Client: I have a 69-residue minibinder against a putative thioredoxin from Lysobacter.

Target: MNDGSHPRFFWQFPMRPIREKGLAEALPDDGRLRILFLWGKDCPNCDIAKGQILLTPERFVWPDVDWMHDNVYEDPGMGTHFGLHGIPAFFVFRGAKKLGRISQWPGTDAFVAAIEKLRAAPAPLDSLQELQG

Starting binder: MRRVNATARAKSKKKIGDDYRYDFEVEFEGRRQTVTYEGDPSNMKEFIEVLLLIFFIDIDFNVSVDEDR

How does it sit?

Consultant: Every structure and outcome here is computed, not measured. The binder's first helix lays F47, V50, L53 and I54 against a target strand around L99 and a target helix around A114. Binder residues D19, E38 and E46 form salt bridges with the target's K98, R101 and R94 respectively, while E49 and D60 pair with its K117. We compare each candidate with the template, the best design so far.

Client: Hypothetically, would D60P with R69Q make binding worse or better?

Consultant: Worse, by prediction, and the candidate has no reliable placement. Proline cannot keep D60's salt bridge to target K117 and may disturb the binder's fourth strand. R69 has no regular contact, though neither change is isolated.

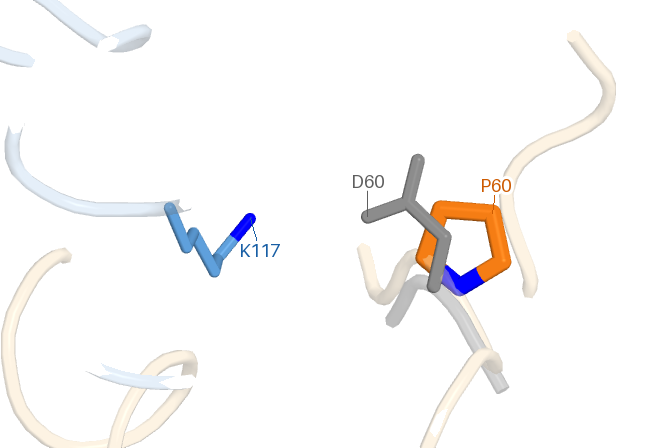
D60P beside target K117, with the old side chain gray, the new one orange and target residues blue. Each close-up shows one of several predicted models, with close polar atoms joined by dashes; the discussion ignores those that don't recur across predictions.

Client: Is the E38K, E49Q candidate going to bind worse?

Consultant: Yes, far worse in the prediction, with its position uncertain. Both glutamates pair with positive target residues, E38 with R101 and E49 with K117. Glutamine drops one charge and lysine reverses the other, possibly repelling R101.

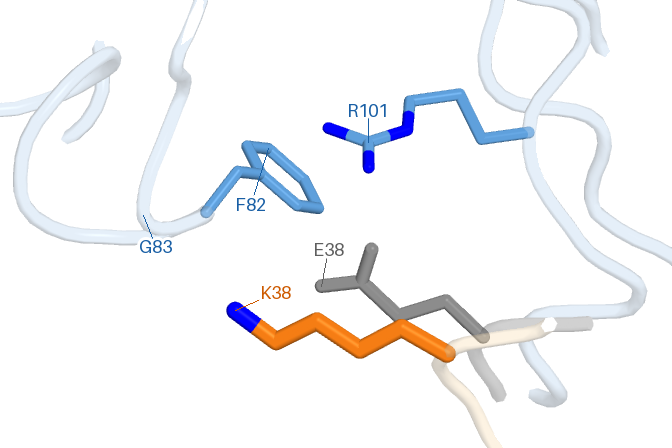
E38K near target F82, G83 and R101, with the candidate laid onto the template's pose.

Client: Does E46L with R69Q strengthen binding?

Consultant: Yes, predicted binding strengthens greatly, and this becomes the template. In the binder's helix, leucine gives up E46's salt bridge to target R94 but still rests against L118 and A121. Those nonpolar neighbors plausibly prefer a hydrocarbon to a charge that must shed water. Position 69 stays clear of the interface, but its contribution cannot be separated.

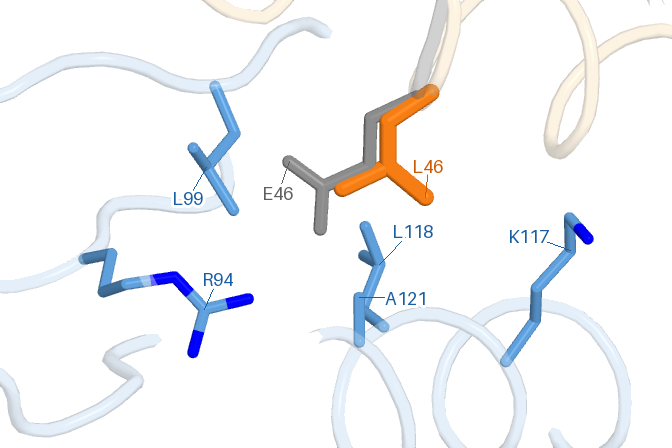
E46L among target R94, L99, K117, L118 and A121.

Client: Does E49V with L51I gain or lose affinity?

Consultant: It loses a lot of predicted affinity, and no dependable pose emerges. Valine cannot make E49's salt bridge to target K117, while L51 only grazes R101. Both replacements branch close to the backbone, which may unsettle the binder's helix.

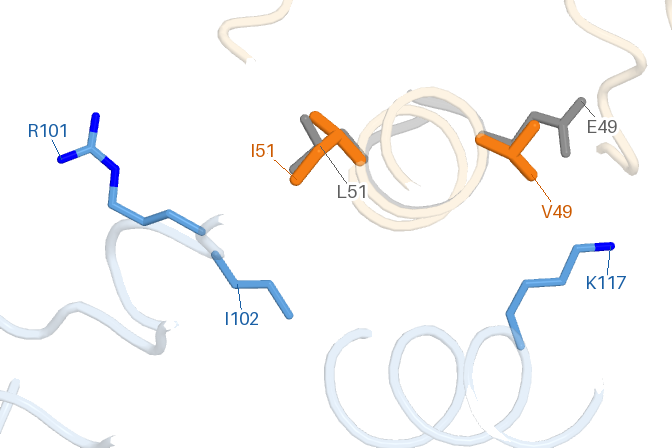
E49V and L51I with target R101, I102 and K117.

Client: What's the likely effect of N43A?

Consultant: Likely a gain in binding, so it joins the template. Both side chains touch target L99, and binder S42 regains a hydrogen bond to K97. Alanine favors helices and puts only a methyl group against the leucine, either of which could explain the gain.

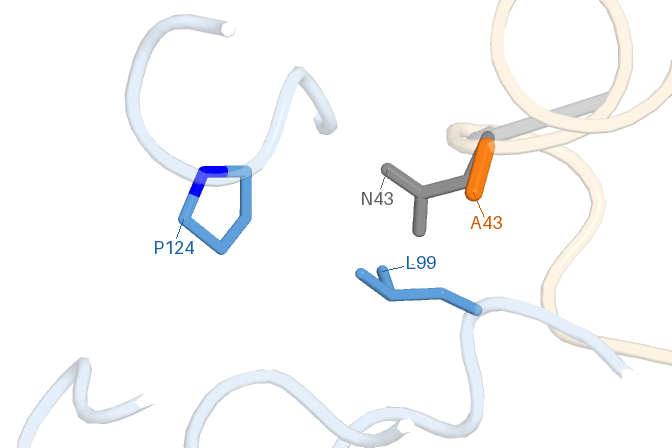
N43A near target L99 and P124.

Client: If you tried E49Q alone, what would you anticipate?

Consultant: Essentially no change in predicted binding, so the template keeps E49. The salt bridge to target K117 dwindles to a glancing touch. Elsewhere, binder Y37 settles against L99 and E38 loses a bridge to K98. Charge at 49 seems dispensable, which casts suspicion on E38K in the earlier pair, although that template differs.

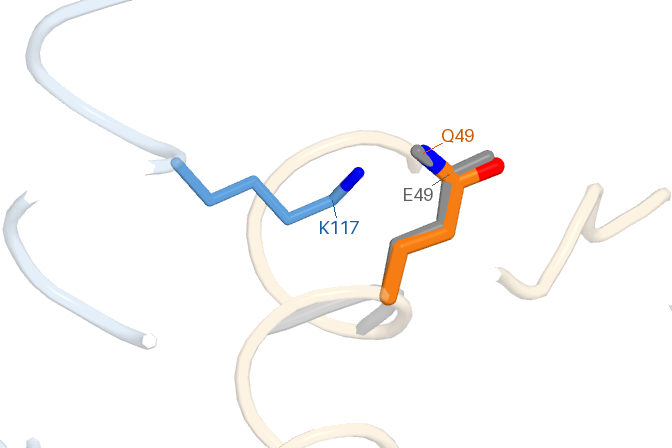
E49Q beside target K117.

Client: Would L46I with F47L make binding worse or better?

Consultant: Far worse, as modelled, without a trustworthy pose. L46 lies against target K117, L118 and A121, while F47 reaches V92, L118 and the strand from L99 to I102. Both replacements are hydrophobic, so shape and size probably matter, but either could be responsible.

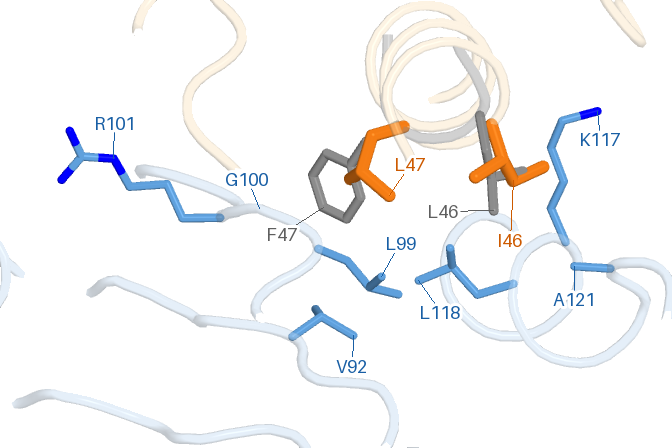
L46I and F47L with target V92, L99, G100, R101, K117, L118 and A121.

Client: Is the F47M candidate going to bind worse?

Consultant: Yes, it is predicted to be much worse. Methionine keeps target L99, G100 and L118 but loses V92, R101 and I102. Glycine has no side chain, so G100 leaves room that a broad, flat ring apparently fills better than a slender, flexible chain.

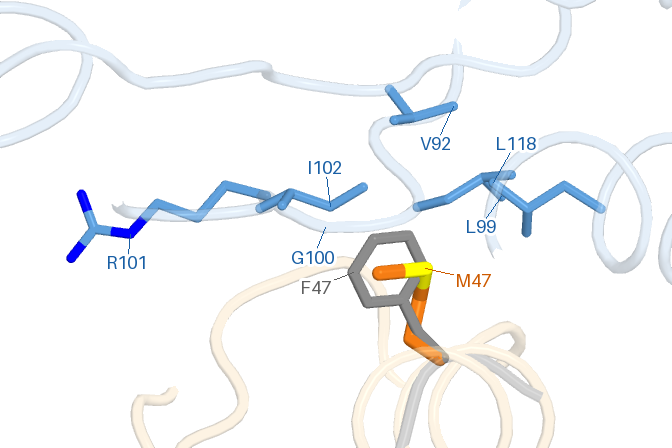
F47M among target V92, L99, G100, R101, I102 and L118.

Client: Does A43R strengthen binding?

Consultant: No, predicted binding gets much weaker. Arginine still touches target L99, and binder D40 gains a salt bridge to K97. However, binder S42 loses its hydrogen bond to K97, and R21 loses one to the backbone of target F82. A long, positive side chain may fit poorly beside this lysine-rich strand.

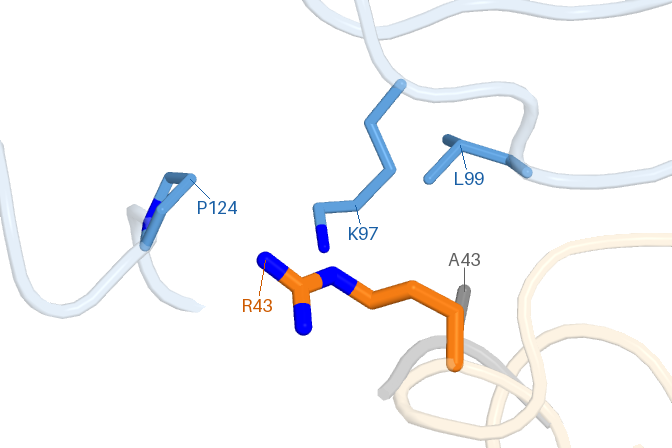
A43R near target K97, L99 and P124.

Client: Explain whether F47Q gains or loses affinity.

Consultant: It loses heavily in computed affinity, and its placement is unresolved. Glutamine offers a polar amide where the ring meets target V92, L99, I102 and L118, which would probably leave it poorly supplied with hydrogen bonds.

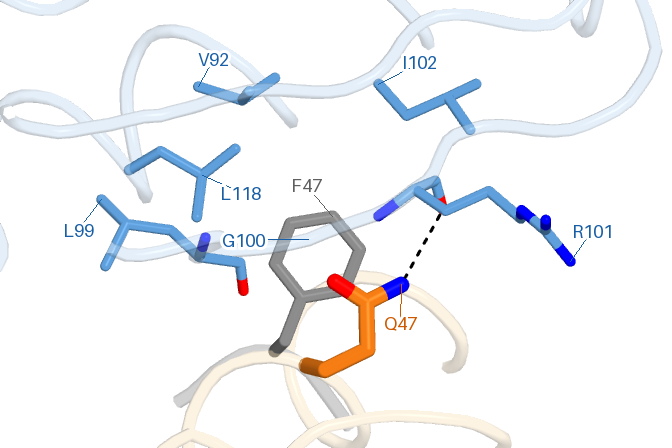
F47Q with target V92, L99, G100, R101, I102 and L118.

Client: What's the likely effect of R21E with V63A?

Consultant: Likely a gain in binding, and both enter the template. On the binder's second strand, R21 hydrogen-bonds to the backbone of target F82 and G83 but sits near the equally positive R101. Glutamate instead forms a salt bridge with R101 and a hydrogen bond to H85. Binder I16 also comes against F82 and G83, and Y37 against L99. Turning repulsion into attraction is a plausible explanation, although V63A, with no lasting target contact, could contribute.

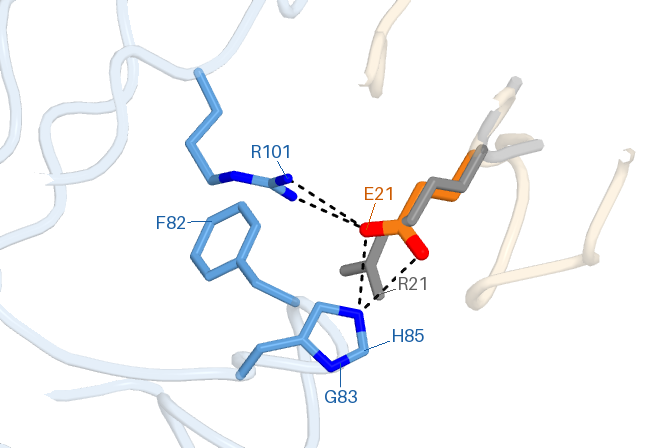
R21E with target F82, G83, H85 and R101.

Client: What would you anticipate from I16V with F47M?

Consultant: A steep decline in predicted binding. The shorter valine only brushes target F82 and G83, and methionine retains just L99 and G100. Binder Y37 and E38 also lose their packing against L99 and F91. F47M is costly alone, so valine's share is unclear.

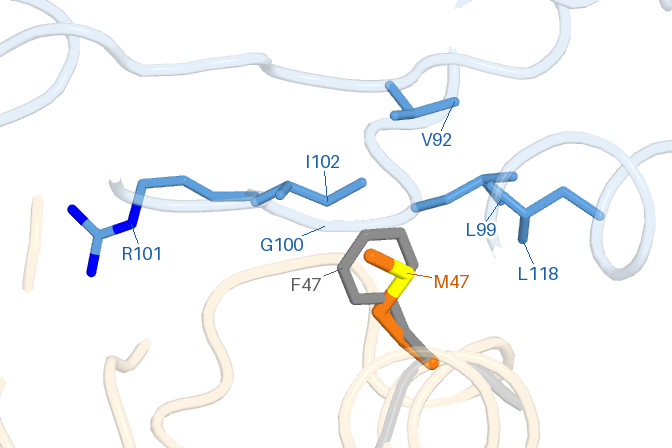
F47M among target V92, L99, G100, R101, I102 and L118.

Client: Hypothetically, would S42E with F47R be worse or better?

Consultant: Far worse, the predictions say, with no convincing pose. S42 hydrogen-bonds to target K97, which a glutamate could in principle also engage. Arginine at 47 would bring a charge into a largely nonpolar site beside R101, making it the likelier cause.

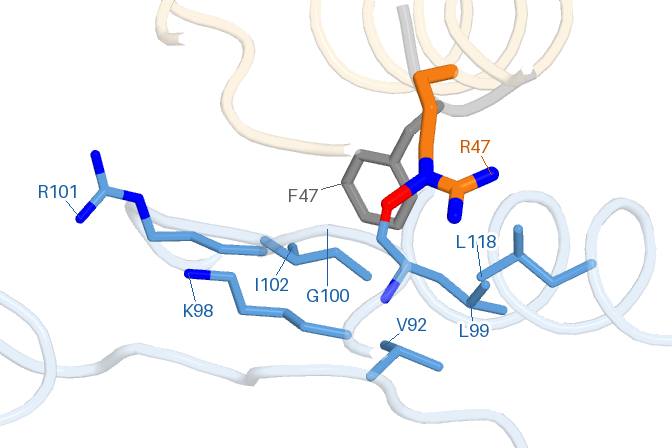
F47R with target V92, K98, L99, G100, R101, I102 and L118.

Client: Is E21L with F47R going to bind worse?

Consultant: Yes, it is expected to be much worse, and its position is again in doubt. Leucine cannot reproduce E21's polar links to target H85 and R101, and the ring at 47 is gone too. The two costs cannot be separated.

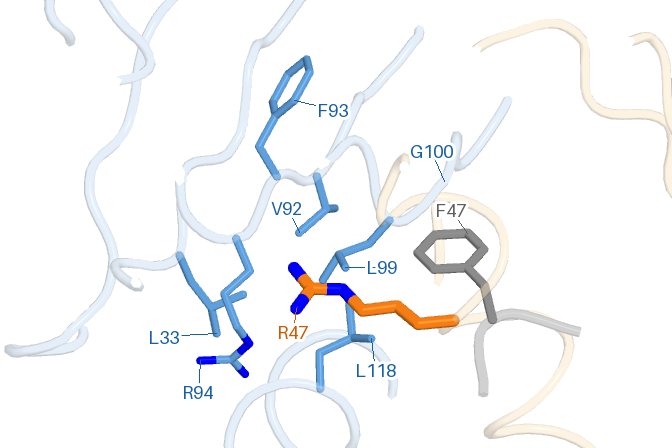
F47R near target V92, L99, G100 and L118, with the candidate laid onto the template's pose.

Client: Does I16S with E21H strengthen binding?

Consultant: No, modelled binding weakens sharply. Serine loses I16's contact with target F82 and G83, and histidine loses E21's links to H85 and R101. Binder E38 moves against R101, but I57 leaves D109 and A113. Serine is probably too small and polar, and histidine lacks the negative charge, though their shares are unknown.

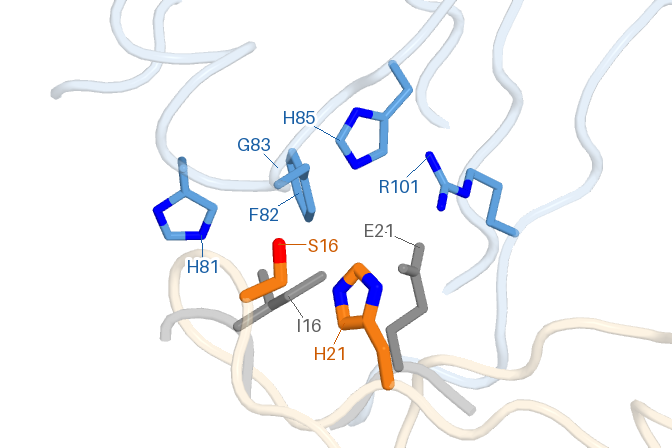
I16S and E21H with target H81, F82, G83, H85 and R101.

Client: Does E38Y with I57V gain or lose affinity?

Consultant: Neither; predicted affinity is about conserved, and the template stays. On the binder's third strand, tyrosine gives up salt bridges to target K98 and R101 but lies against both, along with F82 and F91, and hydrogen-bonds to K98. Valine, in a binder loop, keeps A110 but loses D109 and A113, while binder I16 leaves F82. Aromatic packing may compensate for the lost charge, or the two changes may offset each other.

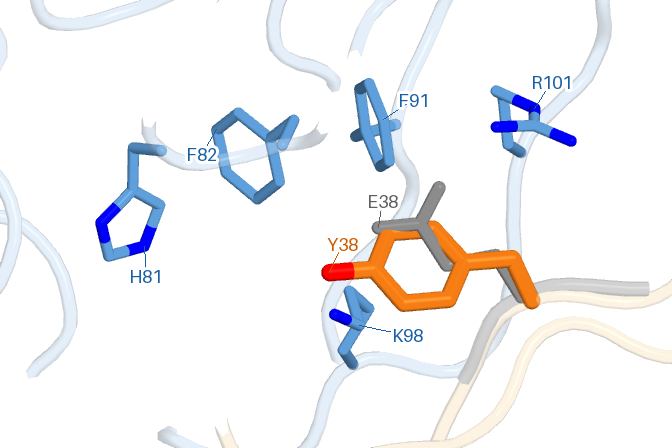
E38Y among target H81, F82, F91, K98 and R101.

Client: What's the likely effect of E38S with L51P?

Consultant: Likely a large loss in binding, with no settled pose. Serine offers neither glutamate's charge nor tyrosine's surface to target F91, K98 and R101. L51 has little target contact, but proline lacks a backbone NH and could break the binder's helix. Either might suffice.

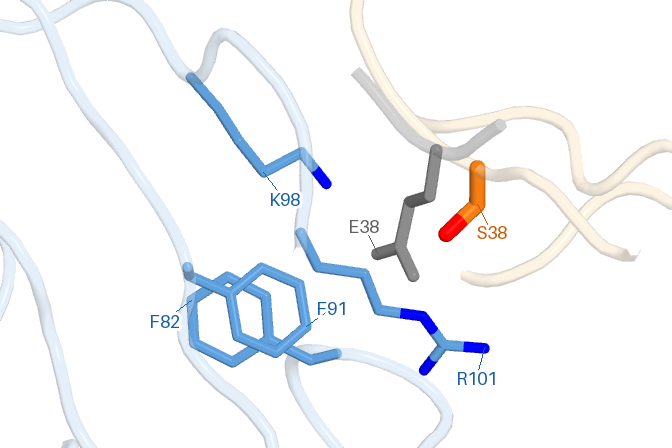
E38S with target F82, F91, K98 and R101.

Client: If you tried E21Y with L51Y, what would you anticipate?

Consultant: A large predicted decline. Neither tyrosine holds a contact with the target, so E21's links to H85 and R101 vanish. Binder I16 leaves F82 and G83, and E38 leaves F91, though E49 gains packing against K117. The missing charge may matter, as may extra bulk at 51 shifting the helix.

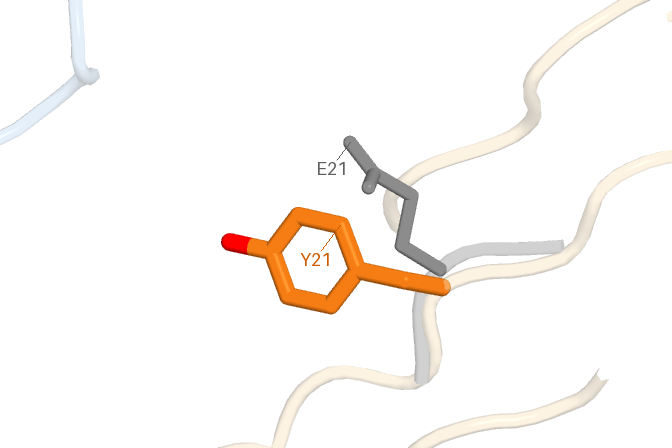
E21Y, with the template laid onto the candidate's pose and no target residue close enough to draw.

Client: Would L46K with E49A make binding worse or better?

Consultant: Far worse by prediction, and the arrangement is uncertain. Lysine would put a positive charge where L46 meets target K117, L118 and A121, while alanine removes E49's bridge to K117. Since E49Q is tolerated, I suspect the lysine, but neither change is isolated.

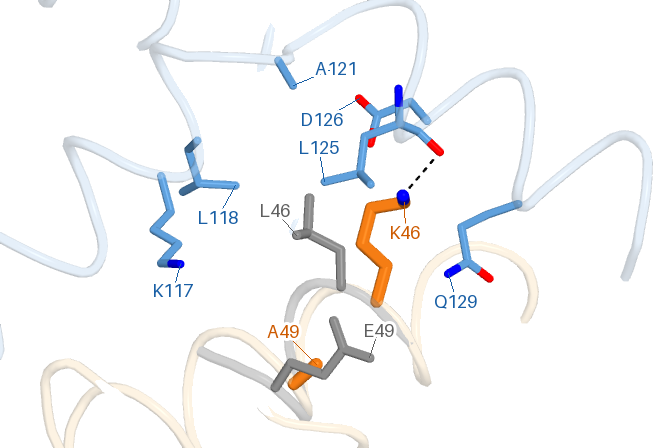
L46K and E49A near target K117, L118, A121 and D126.

Client: Which design comes out best overall?

Consultant: The one carrying R21E, N43A, E46L, V63A and R69Q. Its predicted binding is far better than the starting design's, and its interface is modelled with confidence.

Final binder: MRRVNATARAKSKKKIGDDYEYDFEVEFEGRRQTVTYEGDPSAMKLFIEVLLLIFFIDIDFNASVDEDQ

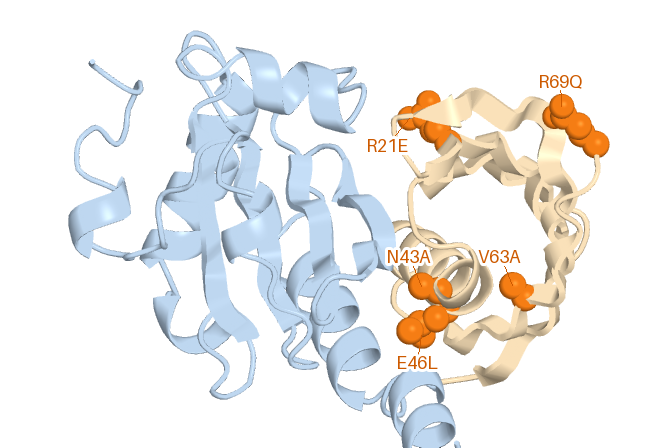
The final complex, with the target pale blue, the binder pale orange and side chains that differ from the start as orange spheres.

Client: So what does this target want from a binder?

Consultant: The predictions favor a hydrophobic helix face with acidic residues around it. The clearest preference is phenylalanine at binder position 47, covering target V92, L99 to I102 and L118. Every candidate replacing it fares far worse. Beside it, they favor small alanine at 43 against L99 and, on evidence from paired changes, leucine at 46 against L118 and A121. Binder V50, L53, I54 and I57 extend the nonpolar face along the target helix, although the first three are never varied.

On the binder's strands, the favored design has I16 against target F82 and G83, glutamate at 21 for H85 and R101, and glutamate at 38 for K98 and R101. Tyrosine at 38 is tolerated alongside I57V. Binder D19 and D60 add salt bridges to K98 and K117, while the charge at 49 appears optional.

The predictions argue against shrinking the ring at 47 or making it polar, and against arginine at 43. Less directly, they discourage positive charges at 21, 38, 46 and 47, close to the target's own lysines and arginines, and prolines within the binder's helix or strands.